# Substitutions in a nanobody against the ribonuclease VapC

The target is the bacterial ribonuclease VapC: MVIDTSVLMAIIYAEPEELIFLELINESEDCLLSSPSYVEASIVVGTKHGEQGIEKLKLLMEALSITITPFSAEQAQLASEAFLKFGKGRHPAKLNMGDCFSYALAKSTNQPLLFKGNDFTHTDIDKVVY

The starting binder is a nanobody (VHH): EVQLVESGGGVVQPGGSLRLSCAASGFSIDDLLLYWYRQAAGIERELIASISWTGGTNYVDSVKGRFTISRDNSENTMYLQMNSLRAEDTGLYYCAAFVLTSSSSRRKRFYWGQGTLVTVSS

The two are predicted to dock like this:
Amino acid sequence: MVIDTSVLMAIIYAEPEELIFLELINESEDCLLSSPSYVEASIVVGTKHGEQGIEKLKLLMEALSITITPFSAEQAQLASEAFLKFGKGRHPAKLNMGDCFSYALAKSTNQPLLFKGNDFTHTDIDKVVY
Amino acid sequence: EVQLVESGGGVVQPGGSLRLSCAASGFSIDDLLLYWYRQAAGIERELIASISWTGGTNYVDSVKGRFTISRDNSENTMYLQMNSLRAEDTGLYYCAAFVLTSSSSRRKRFYWGQGTLVTVSS
């Protein structure tokens, strides 16, 4: 199962989806996060909370057994194609660049994507339903 | 091991107030994601409020505006201030914690208190 950055933010900031995301992650055998998605998450928590925020993010990912996955050349092509097809200003899905990293990892691993809200609903991605 | 002990439950009239406490030991509450649940008779436990180490809070609609979750790091304690209590708020109130730790993946991650009873009746 691939985790979008929005899932980590929902847990860290106590958003409405927090508990269902924790349950879904705990039930999964293998949770992957794209390395650029880790960069996005760490910048958000680091900007707001400094190094303590980054340490808590690392502890959360370790506690949930979330693996940072290297970003490949194949994934870079998939992310670029995803933006050109589904991107903001181009498609009702309105994916941003960060969304495309999660999309690319899910596509390249043929795994379902867990995300908050409707960002990927109008895409062709295999989705975790909740 | 995290231990969670609830207190502050009791009998109160409709429109009254109670403050529940959840004292944690074994870990700092800065290393916990913290929750209040309640269980009415014949119903499954429901999440009613949460607070993260960031200070972020979340409430279900049925308690929003009436209940306030908070934490005090110096006392290692979470609180639930319950105002404008109604008969439907009657039930067992549990605190729960998810542990943020670098320990083994085999360790228990989700902990429950024993519960404290709240009865709202005239």

Residues are numbered sequentially along each chain, without an antibody numbering scheme. Every structure and every change in binding described here is a computational prediction, unconfirmed by measurement.

The site is mostly helical. Binder CDR2 lies against target I12, Y13 and H49 and the loop bearing A14 and P16, while CDR3 covers target L22, L60, A63 and L64. In CDR1, binder D31 forms a salt bridge with target K56, and binder Y35 hydrogen-bonds to target E18. The binder's framework residues Y37 and L47 rest on target L19. Each mutant is made from, and compared with, the best design so far, called the baseline.

Mutant 1. In this binder, L100I is predicted to boost binding. The CDR3 leucine sits against target L60, whereas isoleucine only grazes target K56, L59, L60 and A63, and binder N58 loses touch with target A14. These contacts do not explain the gain. L100I enters the baseline.

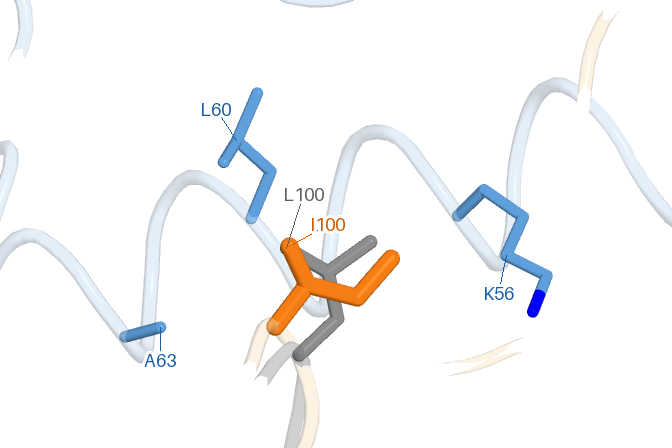
L100I beside target K56, L60 and A63, with the old side chain gray, the new one orange and target residues blue. The close-ups each come from a single predicted structure, whose polar contacts are dashed; some don't hold up in repeat predictions, and the text doesn't count them.

Mutant 2. If N58E is made, binding is likely to be far poorer. The CDR2 asparagine rests on target P16, but with glutamate the binder cannot be placed reliably. A negative charge may be unwelcome near target E15 and E18. The baseline keeps N58.

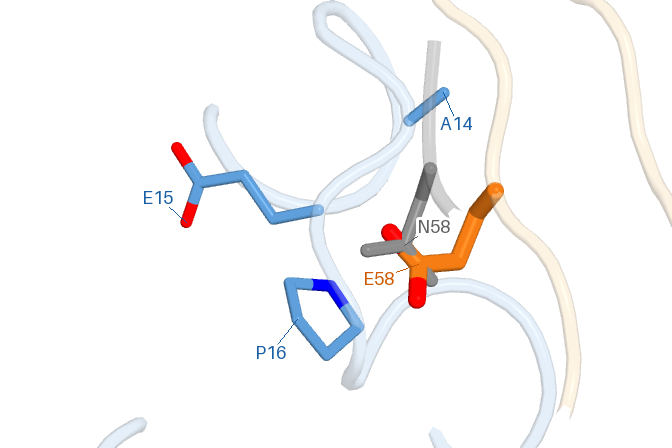
N58E with target A14, E15 and P16.

Mutant 3. As a result of I100A+R109K, predicted affinity is lost. In CDR3, alanine settles against target L59, while lysine stays on target A63 but trades arginine's hydrogen bond to that backbone for one to target S65. The binder shifts, gaining contacts with target L22, L59 and L60 while losing the D31 salt bridge and Y35's hold on target E18. Those polar losses may outweigh the new packing. Neither substitution can be blamed alone, and both are dropped.

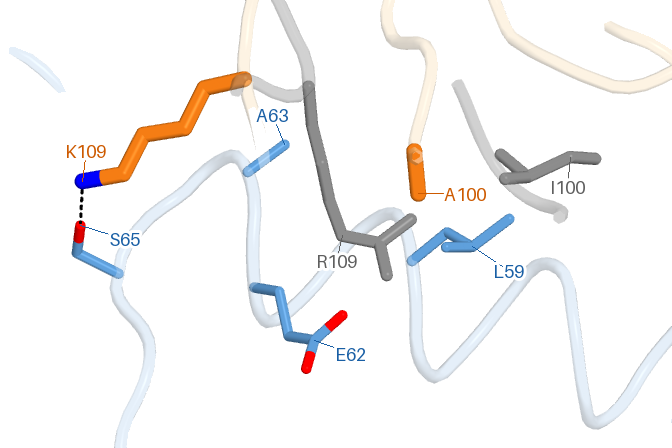
I100A+R109K with target L59, E62, A63 and S65, the old binder laid onto the new pose.

Mutant 4. Given N58R, the mutant is expected to fall far short of the baseline. Arginine extends from target P16 to A14 and E15, but binder W53 loses target H49 and G53, and binder T54 loses its packing against target I12. Accommodating the long side chain seems to disturb the rest of CDR2. N58 stays.

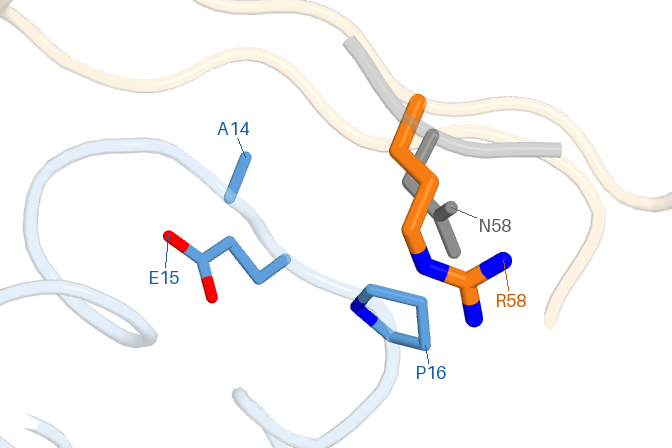
N58R with target A14, E15 and P16.

Mutant 5. In this binder, T54V+F98V reduces predicted binding. T54 in CDR2 fits against target I12, Y13 and H49, which valine merely brushes. F98 in CDR3 covers target L22 and L64, while its smaller replacement only skims target L60 and A63. The binder moves and R109 lets go of target A63; new hydrogen bonds to target E18 and the E15 backbone apparently do not compensate. The two effects cannot be separated, and neither substitution is kept.

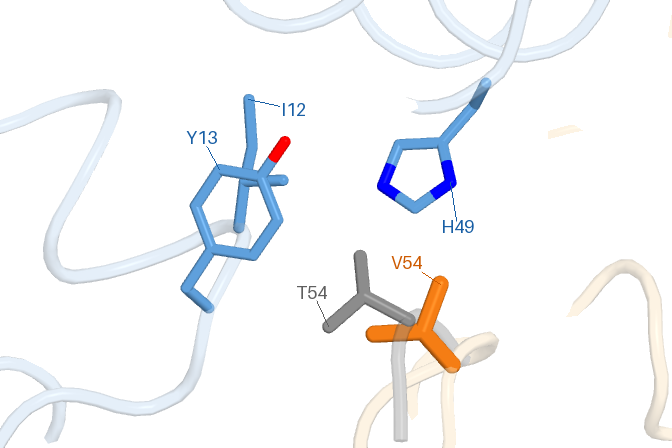
T54V with target I12, Y13 and H49.

Mutant 6. If Y35N+N58F is made, binding is likely to be much poorer. No dependable bound arrangement emerges. Binder Y35 normally hydrogen-bonds to target E18 and lies against E18 and L19, which the shorter asparagine may not reach. The simultaneous change beside target P16 leaves the cause open. The baseline stands.

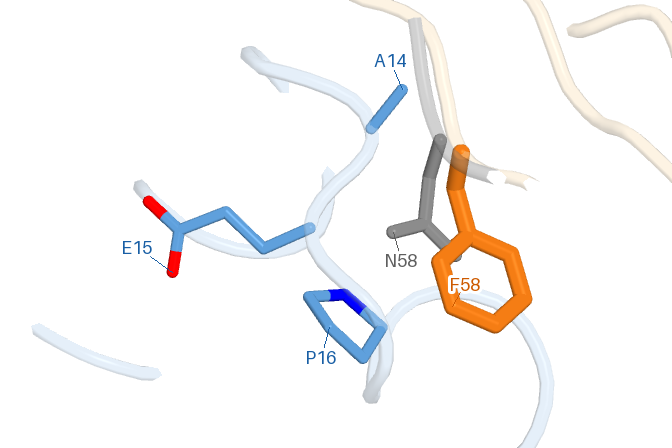
N58F with target A14, E15 and P16.

Mutant 7. As a result of W53S, much of the predicted affinity is lost. This CDR2 tryptophan spans target I12, H49, G53 and K56, and with serine the binder's placement becomes uncertain. A small polar side chain probably cannot replace the ring's broad surface. W53 stays.

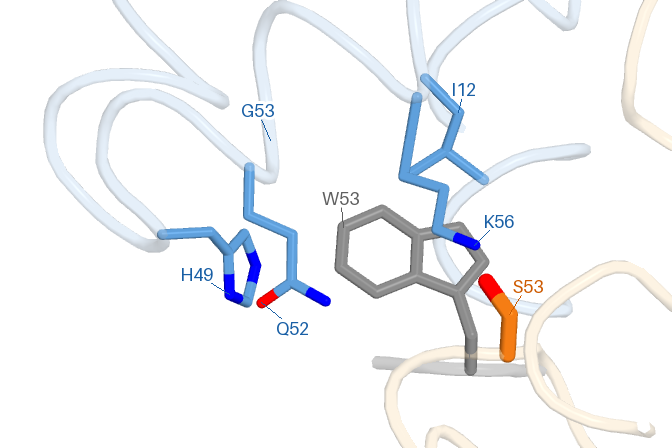
W53S laid onto the earlier pose, with target I12, H49, Q52, G53 and K56.

Mutant 8. Given F98R, the mutant is expected to bind far less well than the baseline. Phenylalanine meets target L22 and L64, whereas arginine yields no convincing complex. The likely cost is burying a charge against leucines that cannot offset it. F98 stays.

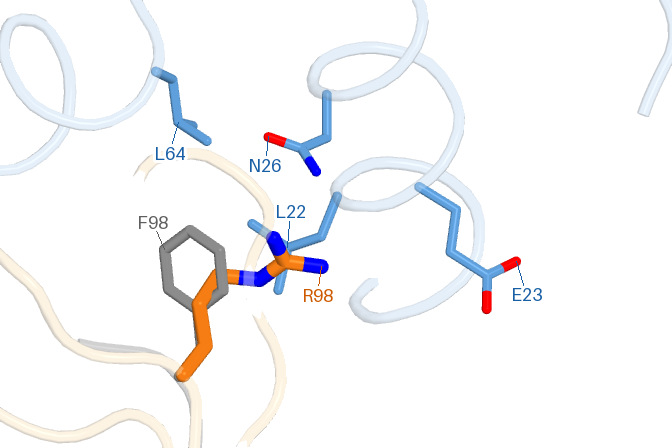
F98R laid onto the earlier pose, with target L22, E23, N26 and L64.

Mutant 9. In this binder, L33I+N58L is predicted to reduce binding. CDR1 position 33 touches target I11, E18 and L22 only lightly with either residue. Binder L58 adds target A14 and E15 to the P16 contact, and binder S50 gains a hydrogen bond to target E18. The contacts leave the decline unexplained, a reminder that more contact need not mean a better design. Both substitutions are dropped.

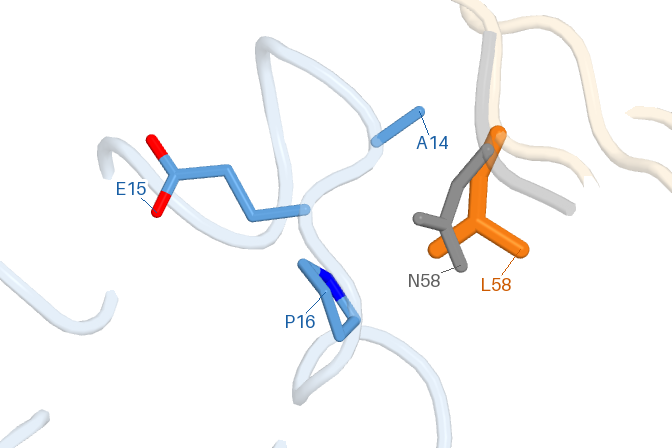
N58L with target A14, E15 and P16.

Mutant 10. If Y35L is made, binding is likely to be far weaker. The binder has no trustworthy placement, and this time the change at position 35 stands alone. Leucine lacks both the hydroxyl that bonds to target E18 and the ring that lies against target E18 and L19, so either loss could matter. Y35 stays.

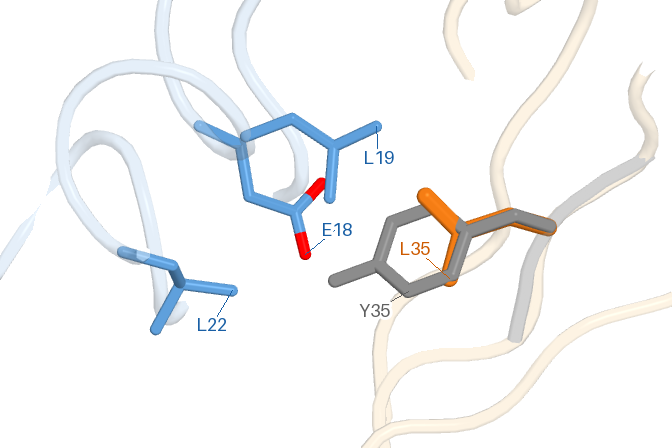
Y35L laid onto the earlier pose, with target E18, L19 and L22.

Mutant 11. As a result of N58F+S102G, predicted affinity is gained. Phenylalanine takes over asparagine's contact with target P16, while CDR3 position 102 has no consistent partner before or after. Aromatic rings often stack well on proline, which could explain the gain, although glycine might also help by freeing the loop. Both enter the baseline, and the result suggests that Y35N is the main liability in mutant 6.

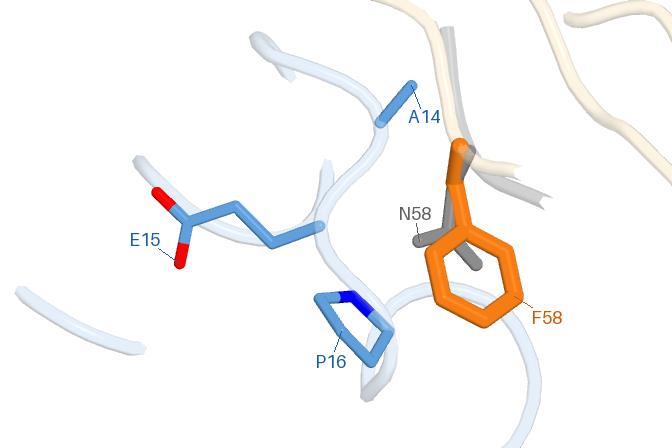
N58F with target A14, E15 and P16.

Mutant 12. Given G56A, the mutant is expected to surpass the baseline in binding. The CDR2 glycine hardly reaches target Y13 and A14, but alanine puts a methyl group against Y13. This small nonpolar addition plausibly fills a gap, even though binder Y37 loses contact with target L19. G56A is carried forward.

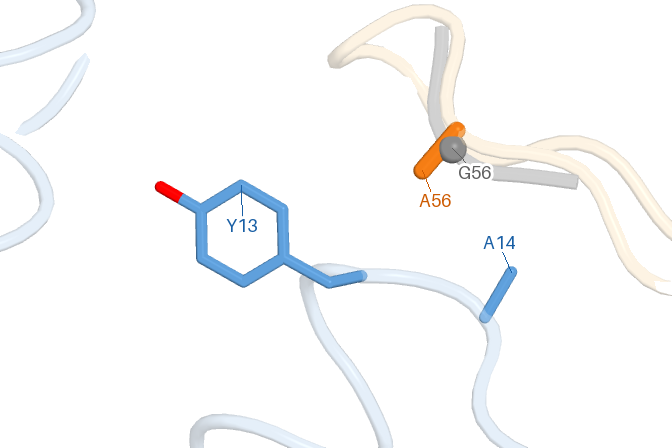
G56A with target Y13 and A14.

Mutant 13. In this binder, F58R reduces predicted binding. Arginine touches target A14 as well as P16, yet does less well than phenylalanine on P16 alone. The loop appears to suit an aromatic face better than a flexible, charged chain. F58 stays.

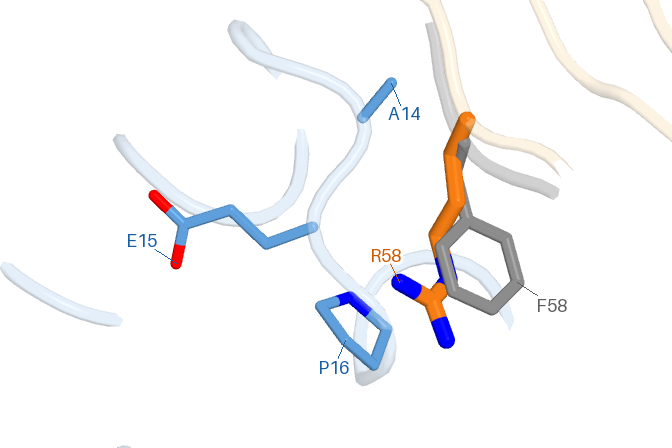
F58R with target A14, E15 and P16.

Mutant 14. If F58R+F98L is made, binding is likely to be far poorer. The pair removes the rings facing target P16 and target L22 and L64, and no reliable complex results. The drop exceeds that of F58R alone, suggesting that leucine, although hydrophobic, is a poor substitute for binder F98 in this setting. The baseline is unchanged.

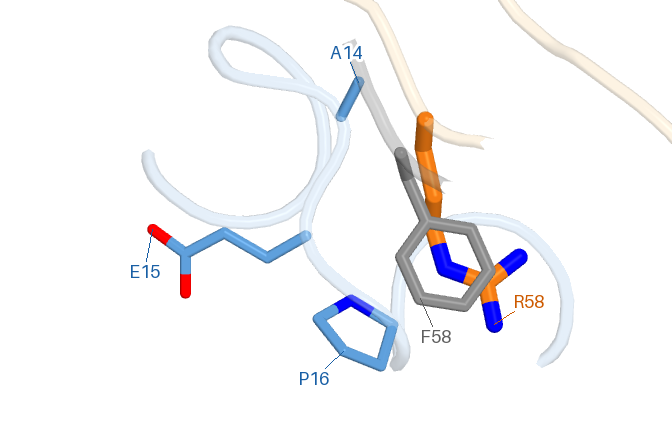
F58R with target A14, E15 and P16.

Mutant 15. As a result of W53F+T101R, predicted affinity rises. Binder F53 retains target I12 and K56 but gives up H49 and G53. In CDR3, T101 lies against target L59, whereas R101 brings a positive charge near target K56, normally an unfavorable pairing. Binder I100 now presses on target L59, which may help, but the contacts do not clearly account for the gain or assign it to either substitution. Both enter the baseline.

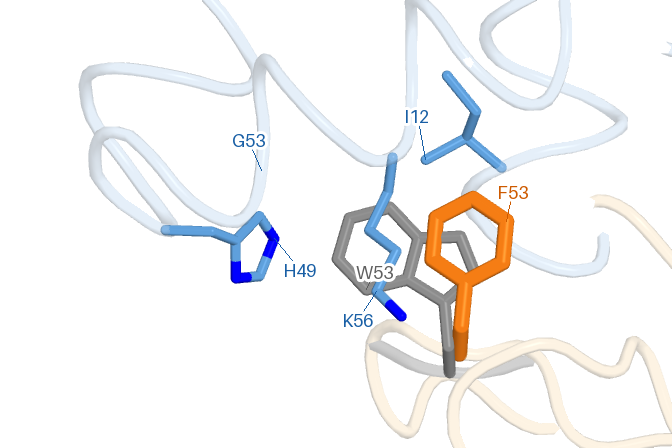
W53F with target I12, H49, G53 and K56.

Mutant 16. Given V99P+S104G, the mutant is expected to roughly equal the baseline in binding. In CDR3, position 99 only brushes target A63 and position 104 has no lasting contact, before or after. Binder R109 loses its packing against target A63 at little apparent net cost. The pair is not adopted.

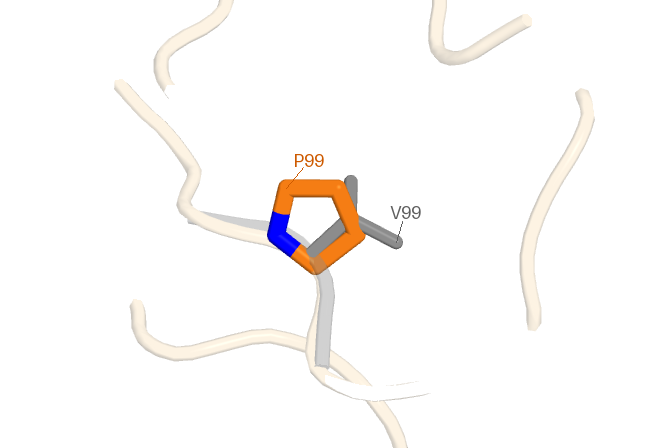
V99P, with no target residue near enough to be drawn.

The best design overall is mutant 15, which carries W53F+G56A+N58F+L100I+T101R+S102G and is predicted to bind far better than the starting nanobody.

Its sequence is: EVQLVESGGGVVQPGGSLRLSCAASGFSIDDLLLYWYRQAAGIERELIASISFTGATFYVDSVKGRFTISRDNSENTMYLQMNSLRAEDTGLYYCAAFVIRGSSSRRKRFYWGQGTLVTVSS

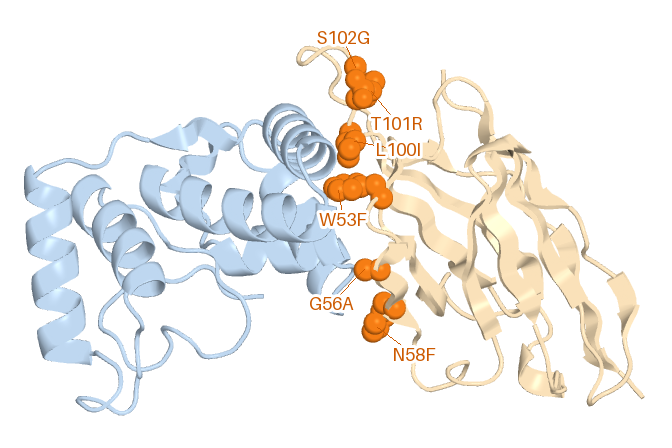
The final complex, with the target pale blue, the binder pale orange and side chains that differ from the start as orange spheres.

Against VapC, the predictions favor aromatic and nonpolar packing supported by polar anchors. The binder does best with tyrosine at 35 for target E18 and L19, an aromatic ring at 53 for target I12 and K56, and phenylalanine at 98 for target L22 and L64. Alanine at binder position 56, against target Y13, and isoleucine at 100, beside target L59 and L60, each help on their own. Phenylalanine at binder position 58 suits target P16 better than arginine does. The best design also keeps the salt bridge from its D31 to target K56, along with hydrogen bonds from its S52 and T54 to the target I12 backbone and from its R109 to the target A63 backbone, though none is tested in isolation.

The predictions disfavor glutamate or arginine at binder position 58, arginine at 98, serine at 53 and leucine at 35. Smaller side chains at 98 also fare poorly, although only paired substitutions show this. Added contacts are a weak guide to predicted binding, especially when they come at the expense of established ones.